Scientist: The target is a DUF7344 domain-containing protein from Haladaptatus sp. W1: MNDGEHQHEAGEDTLSTAELHAVLMSEERRQVLQFFLERDESVATMNEVANHLAAPDGGFEEPERAKMALHHALLPKLADTGVLEYDSQSNRTRYRGHKRLEALLSVTSVA

The starting nanobody, numbered sequentially, is: EVQLVESGGGLVQAGGSLGLSCSASGLTSPPLAMGWYRQAPGKQREFVARIFIDGRTTYADTVKGRFTISRDNAKNTVYLQMNSLKPEDTAVYYCSSMLSKRDKYWGQGTLVTVSS

Colleague: All structures and binding effects here are model predictions, not experimental findings.

Scientist: The first round is Ile53Gln, in the binder's CDR2, where isoleucine only grazes the target's Ser106. Would it beat the starting design?

Colleague: Most likely, yes, so it carries forward. Glutamine is predicted to rest properly against Ser106, and its polar tip probably suits that small hydroxyl.

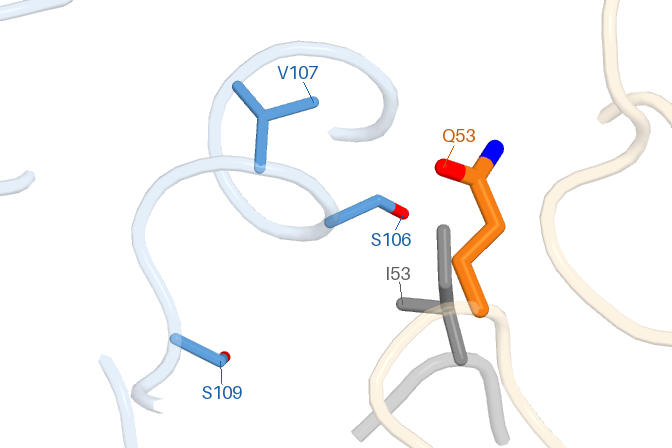
Ile53Gln near the target's Ser106, Val107 and Ser109, with old side chains gray, new ones orange and target residues blue. The close-ups each come from a single predicted structure, whose polar contacts are dashed; a bond that most other predictions lack is treated as absent in the text.

Scientist: In CDR2, Phe52 lies against the target's Leu37 and Glu38, and Asp54 hydrogen-bonds to its Ser109. Does Phe52Tyr/Asp54Ser raise, lower or preserve binding?

Colleague: It lowers predicted binding sharply, leaving no reliable pose. Tyrosine's hydroxyl may not fit, or serine may be too short; the pair can't be separated.

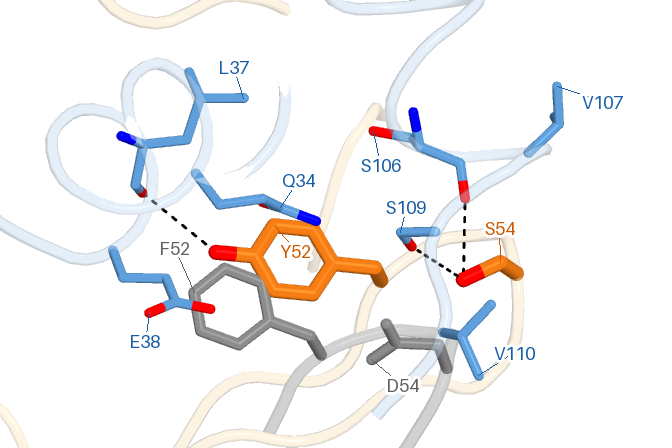
Phe52Tyr/Asp54Ser with the target's Leu37, Glu38 and Ser109.

Scientist: How does binding shift with Gln53Ser/Met98Thr? Gln53 touches the target's Ser106, while Met98 in CDR3 just brushes its Leu37.

Colleague: Downward, in the model. Ser53 hydrogen-bonds to the target's Leu105 backbone, but the pose moves. The binder's Tyr37 and Arg50 lose hydrogen bonds to the target's Asp40 and Glu38, which probably outweighs the gains.

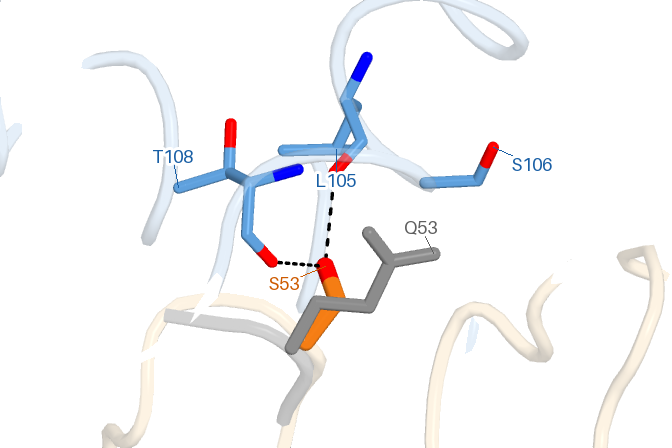
Gln53Ser by the target's Leu105 and Ser106, with the old binder laid onto the new pose.

Scientist: Lys104 in CDR3 forms a salt bridge with the target's Asp40. What is the impact of Lys104Phe?

Colleague: Predicted binding strength falls steeply, and no convincing complex forms. A neutral ring cannot replace that charge pairing, which suggests the bridge is an anchor.

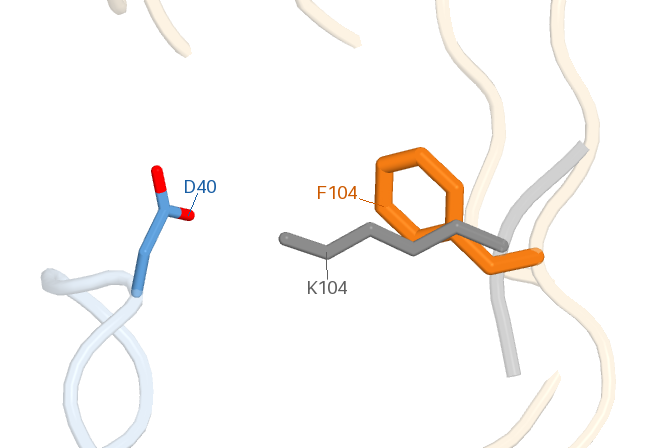
Lys104Phe beside the target's Asp40, overlaid on the earlier pose.

Scientist: Leu32 in CDR1 touches the target's Glu102, and Asp54 still bonds to its Ser109. Should we expect improvement from Leu32Ile/Asp54Asn?

Colleague: Yes, improvement is expected, and both swaps stay. Ile32 nestles against the target's Leu37, Glu102, Ala103 and Ser106. Asn54 touches the target's Ser106 and Val107 and hydrogen-bonds to the backbone at Ser106 and Thr108. Broader packing and backbone pairing could each contribute.

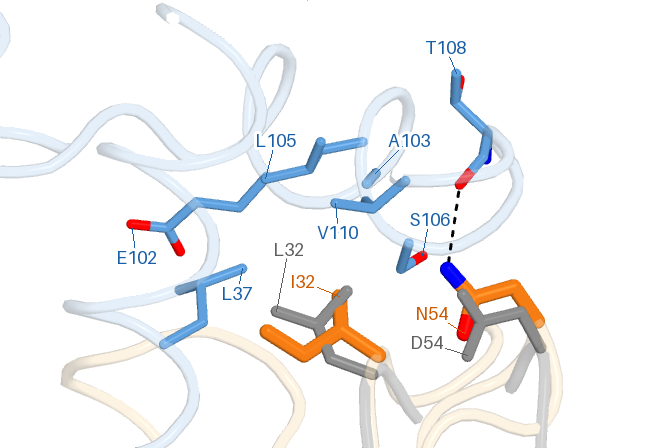
Leu32Ile/Asp54Asn among the target's Leu37, Glu102, Ala103, Ser106 and Thr108.

Scientist: Gln53 now hydrogen-bonds to the target's Ser106 and touches Val107. Lys101 in CDR3 bonds to the target's backbone at Phe36, Arg39, Asp40, Glu41 and Glu102, and leans on Tyr95. Is Gln53His/Lys101Asp an upgrade?

Colleague: No, it's a large predicted downgrade, without a dependable pose. Backbone oxygens that welcome lysine would likely repel aspartate, though histidine may share the blame.

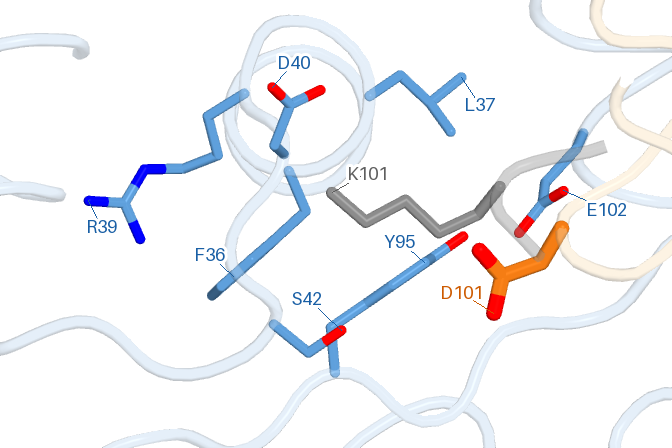
Lys101Asp amid the target's Phe36, Arg39, Asp40 and Tyr95, overlaid on the earlier pose.

Scientist: Ser100 in CDR3 sits against the target's Lys99. Would Ser100Arg beat the best design so far?

Colleague: Probably not; it's predicted to fall short. Arginine gains a salt bridge to the target's Glu12, but the binder's Asp103 loses its bridge to Lys99. Another positive charge beside that lysine may be unwelcome.

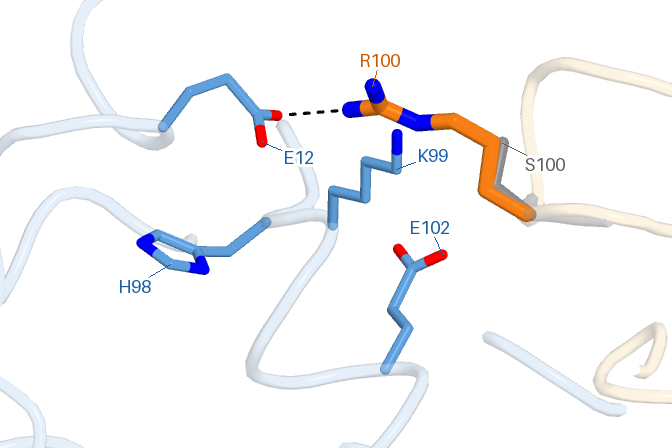
Ser100Arg with the target's Glu12 and Lys99.

Scientist: What does Phe52Leu/Gln53Leu do to binding? It replaces the ring on the target's Leu37 and Glu38, and the amide bonded to its Ser106.

Colleague: It lowers it, by prediction. Leu52 touches the target's Gln34 instead, and Leu53 keeps contact with Ser106 but cannot offer a side-chain hydrogen bond. Neighboring Asn54 loses its backbone bonds too, suggesting the loop seats less well.

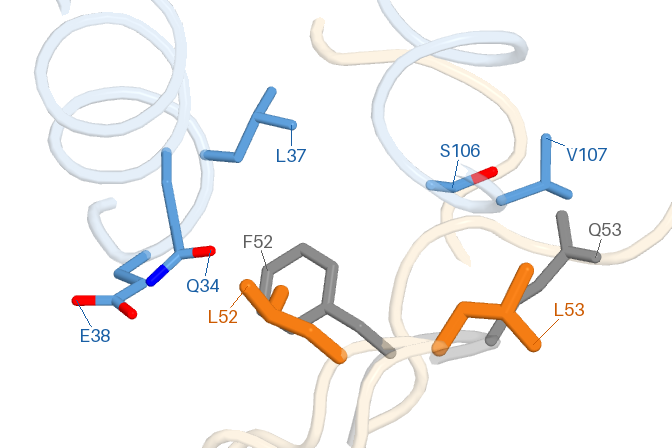
Phe52Leu/Gln53Leu with the target's Gln34, Leu37, Glu38 and Ser106.

Scientist: Ser100Gly/Lys101Leu alters the contact with the target's Lys99 and the lysine bonded to its backbone. Which way does binding shift?

Colleague: Far downward in the prediction, with no trustworthy pose. Leucine gives up lysine's side-chain bonds, perhaps without enough packing in return, and glycine may loosen the loop.

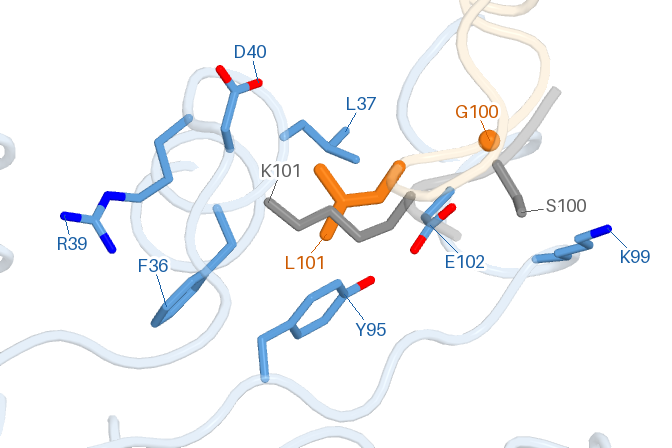
Ser100Gly/Lys101Leu near the target's Phe36, Tyr95 and Lys99.

Scientist: And the impact of Lys101Asn/Lys104Tyr, replacing that same lysine and the one paired with the target's Asp40?

Colleague: Computed binding strength drops greatly, and the binder finds no clear placement. Losing Lys104 was already very costly alone, so this says little about asparagine.

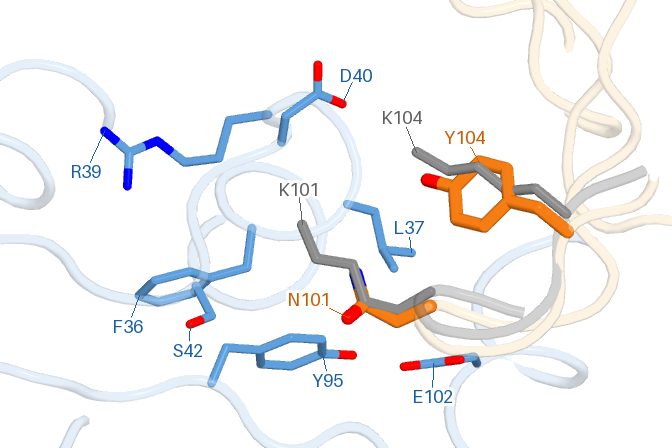
Lys101Asn/Lys104Tyr around the target's Phe36, Asp40 and Tyr95.

Scientist: Thr58 in CDR2 rests on the target's Glu38. Should Thr58His improve the binder?

Colleague: No, expect no meaningful change, so threonine stays. Histidine keeps that contact, and the binder's Met98 settles against the target's Leu37 without evident benefit. The position seems tolerant.

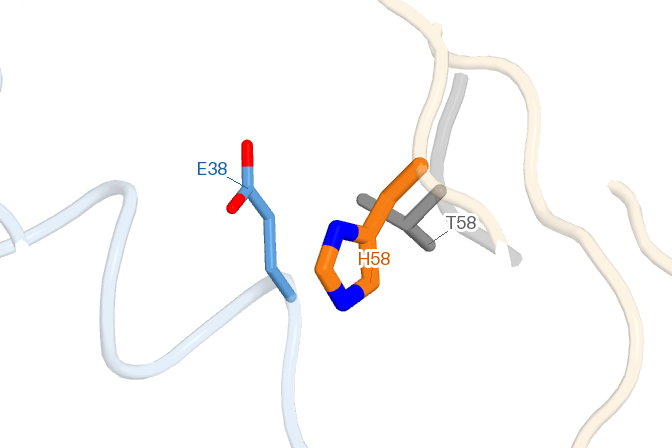
Thr58His beside the target's Glu38.

Scientist: Arg50 in CDR2 forms a salt bridge with the target's Asp40 and hydrogen-bonds to its Glu38 backbone, while Ser100 meets its Lys99. Is Arg50Tyr/Ser100Arg an upgrade?

Colleague: No, it's a severe predicted downgrade, with no credible pose. Ser100Arg alone was milder, which points to the loss of Arg50's charge and reach.

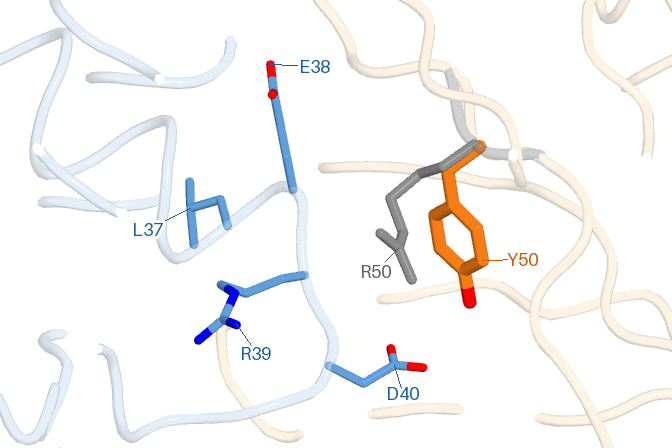
Arg50Tyr by the target's Glu38 and Asp40, overlaid on the earlier pose.

Scientist: Would Phe52His, changing the ring over the target's Leu37 and Glu38, beat the best design so far?

Colleague: Probably not; they're predicted to be even, and phenylalanine stays. Histidine keeps both contacts, so a compact, flat ring may be what matters. The binder's Asn54 gains a hydrogen bond to the target's Gln34 but loses the one to Thr108.

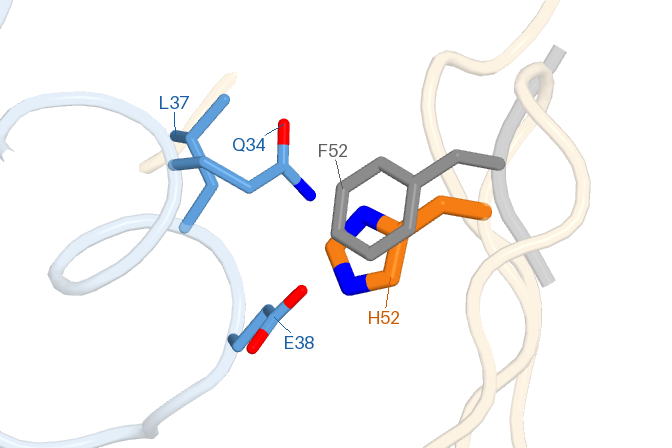
Phe52His with the target's Gln34, Leu37 and Glu38.

Scientist: In CDR3, Lys101 still holds its backbone bonds, and Arg102 hydrogen-bonds to the target's Arg96 backbone. Does Lys101Phe/Arg102Phe raise, lower or preserve binding?

Colleague: It raises predicted binding and becomes the best design so far. Phe101 packs among the target's Phe36, Leu37, Asp40, Ser42 and Tyr95, keeping its backbone bond to Glu102. Phe102 lies against the target's Ser42 and Arg96. Broad ring packing apparently outweighs the lost hydrogen bonds and the binder's lost Asp103 salt bridge, though neither swap earns sole credit.

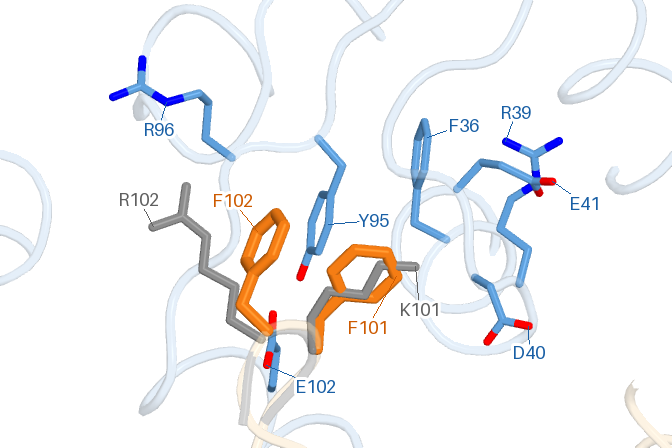
Lys101Phe/Arg102Phe among the target's Phe36, Asp40, Tyr95 and Arg96.

Scientist: Arg56 in CDR2 now touches the target's Gln34 and forms a salt bridge with its Glu38. How does binding shift with Arg56Tyr?

Colleague: Sharply downward in the model, leaving the pose uncertain. Tyrosine cannot balance the glutamate's charge, so this bridge looks like another anchor.

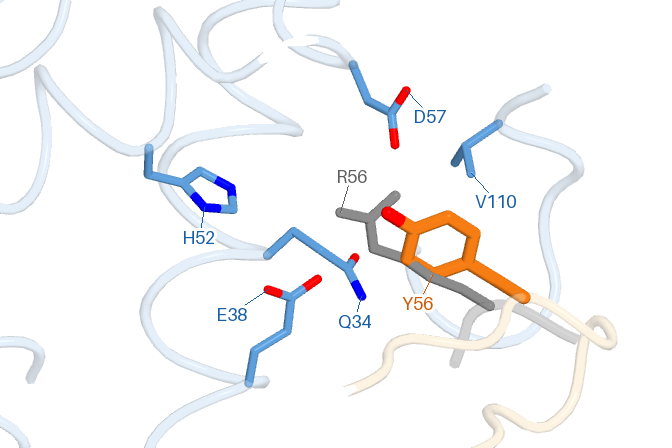
Arg56Tyr near the target's Gln34 and Glu38.

Scientist: What is the impact of Arg50Glu/Phe101Val, replacing a partner of the target's Asp40 and the ring beside its Phe36 and Tyr95?

Colleague: Predicted binding strength decreases greatly, with no reliable complex. Glutamate would face a like charge, and valine probably underfills the pocket. Either could suffice.

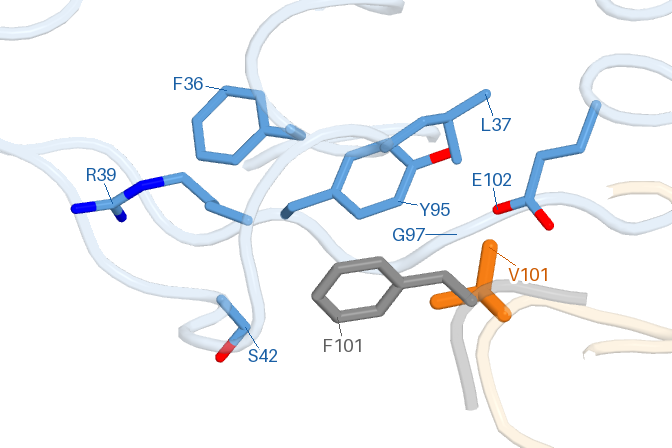
Phe101Val among the target's Phe36, Leu37 and Tyr95, overlaid on the earlier pose.

Scientist: Should we expect improvement from Arg50His/Phe52Val? Those residues cover the target's Leu37, Glu38 and Asp40.

Colleague: No, expect a steep decline and no settled pose. Histidine is shorter than arginine and mostly neutral, while valine lacks the flat ring, so both contacts plausibly suffer.

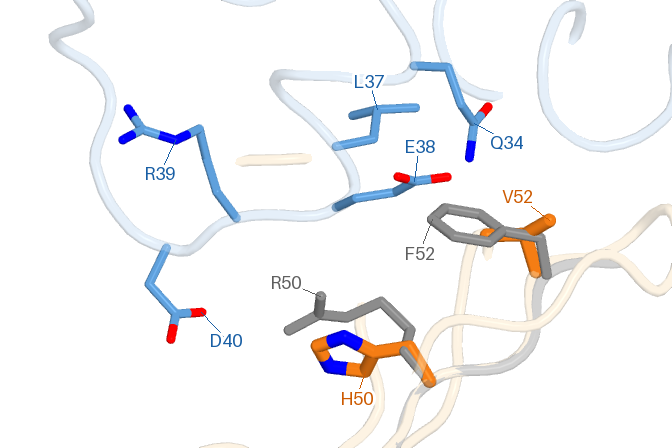
Arg50His/Phe52Val by the target's Leu37, Glu38 and Asp40, overlaid on the earlier pose.

Scientist: Is Phe52Val/Lys104Gly an upgrade? It changes the ring on the target's Leu37 and Glu38, and the lysine paired with its Asp40.

Colleague: No, it's a major predicted downgrade, lacking a convincing pose. The missing salt bridge could explain it, so valine's own cost remains unclear.

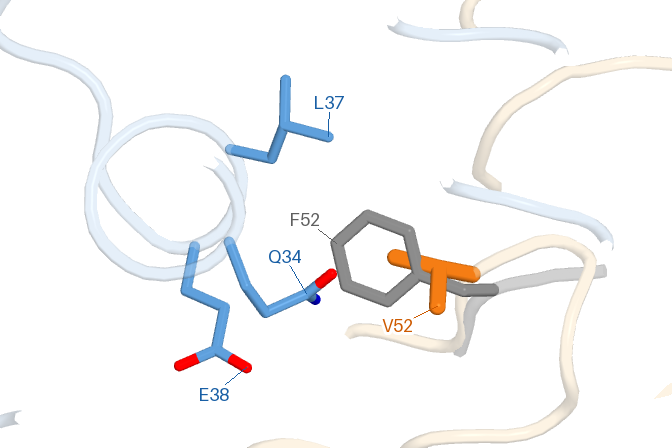
Phe52Val near the target's Leu37 and Glu38, overlaid on the earlier pose.

Scientist: Which design is best overall?

Colleague: The one carrying Leu32Ile/Ile53Gln/Asp54Asn/Lys101Phe/Arg102Phe, predicted to bind far better than the start, with a confidently modelled interface: EVQLVESGGGLVQAGGSLGLSCSASGLTSPPIAMGWYRQAPGKQREFVARIFQNGRTTYADTVKGRFTISRDNAKNTVYLQMNSLKPEDTAVYYCSSMLSFFDKYWGQGTLVTVSS

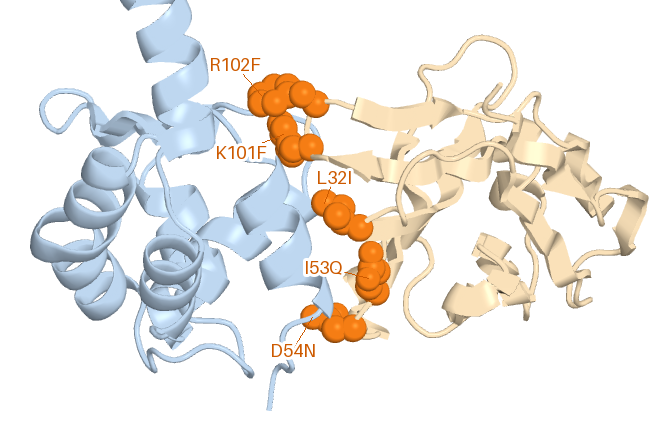
The final complex, with the target pale blue, the binder pale orange and changed side chains as orange spheres.

Scientist: So what does this target want from a binder?

Colleague: The predictions favor positive charges facing its acidic patch: the binder's Arg50 and Lys104 at the target's Asp40, supported by the binder's Tyr37, and Arg56 at the target's Glu38. Single swaps support Lys104 and Arg56 most directly.

They also favor shaped packing. The binder does best with phenylalanines together at 101 and 102, near the target's Phe36, Tyr95 and Arg96, and with phenylalanine or histidine at 52, over the target's Leu37. Around the target's Ser106, the preferred set is the binder's Ile32 with the neutral amides Gln53 and Asn54.

Avoid removing the anchoring charges or putting arginine at binder position 100. Aliphatic side chains at 52 and 101, tyrosine at 52, and aspartate or asparagine at 101 also look unfavorable, although each appears only alongside another swap.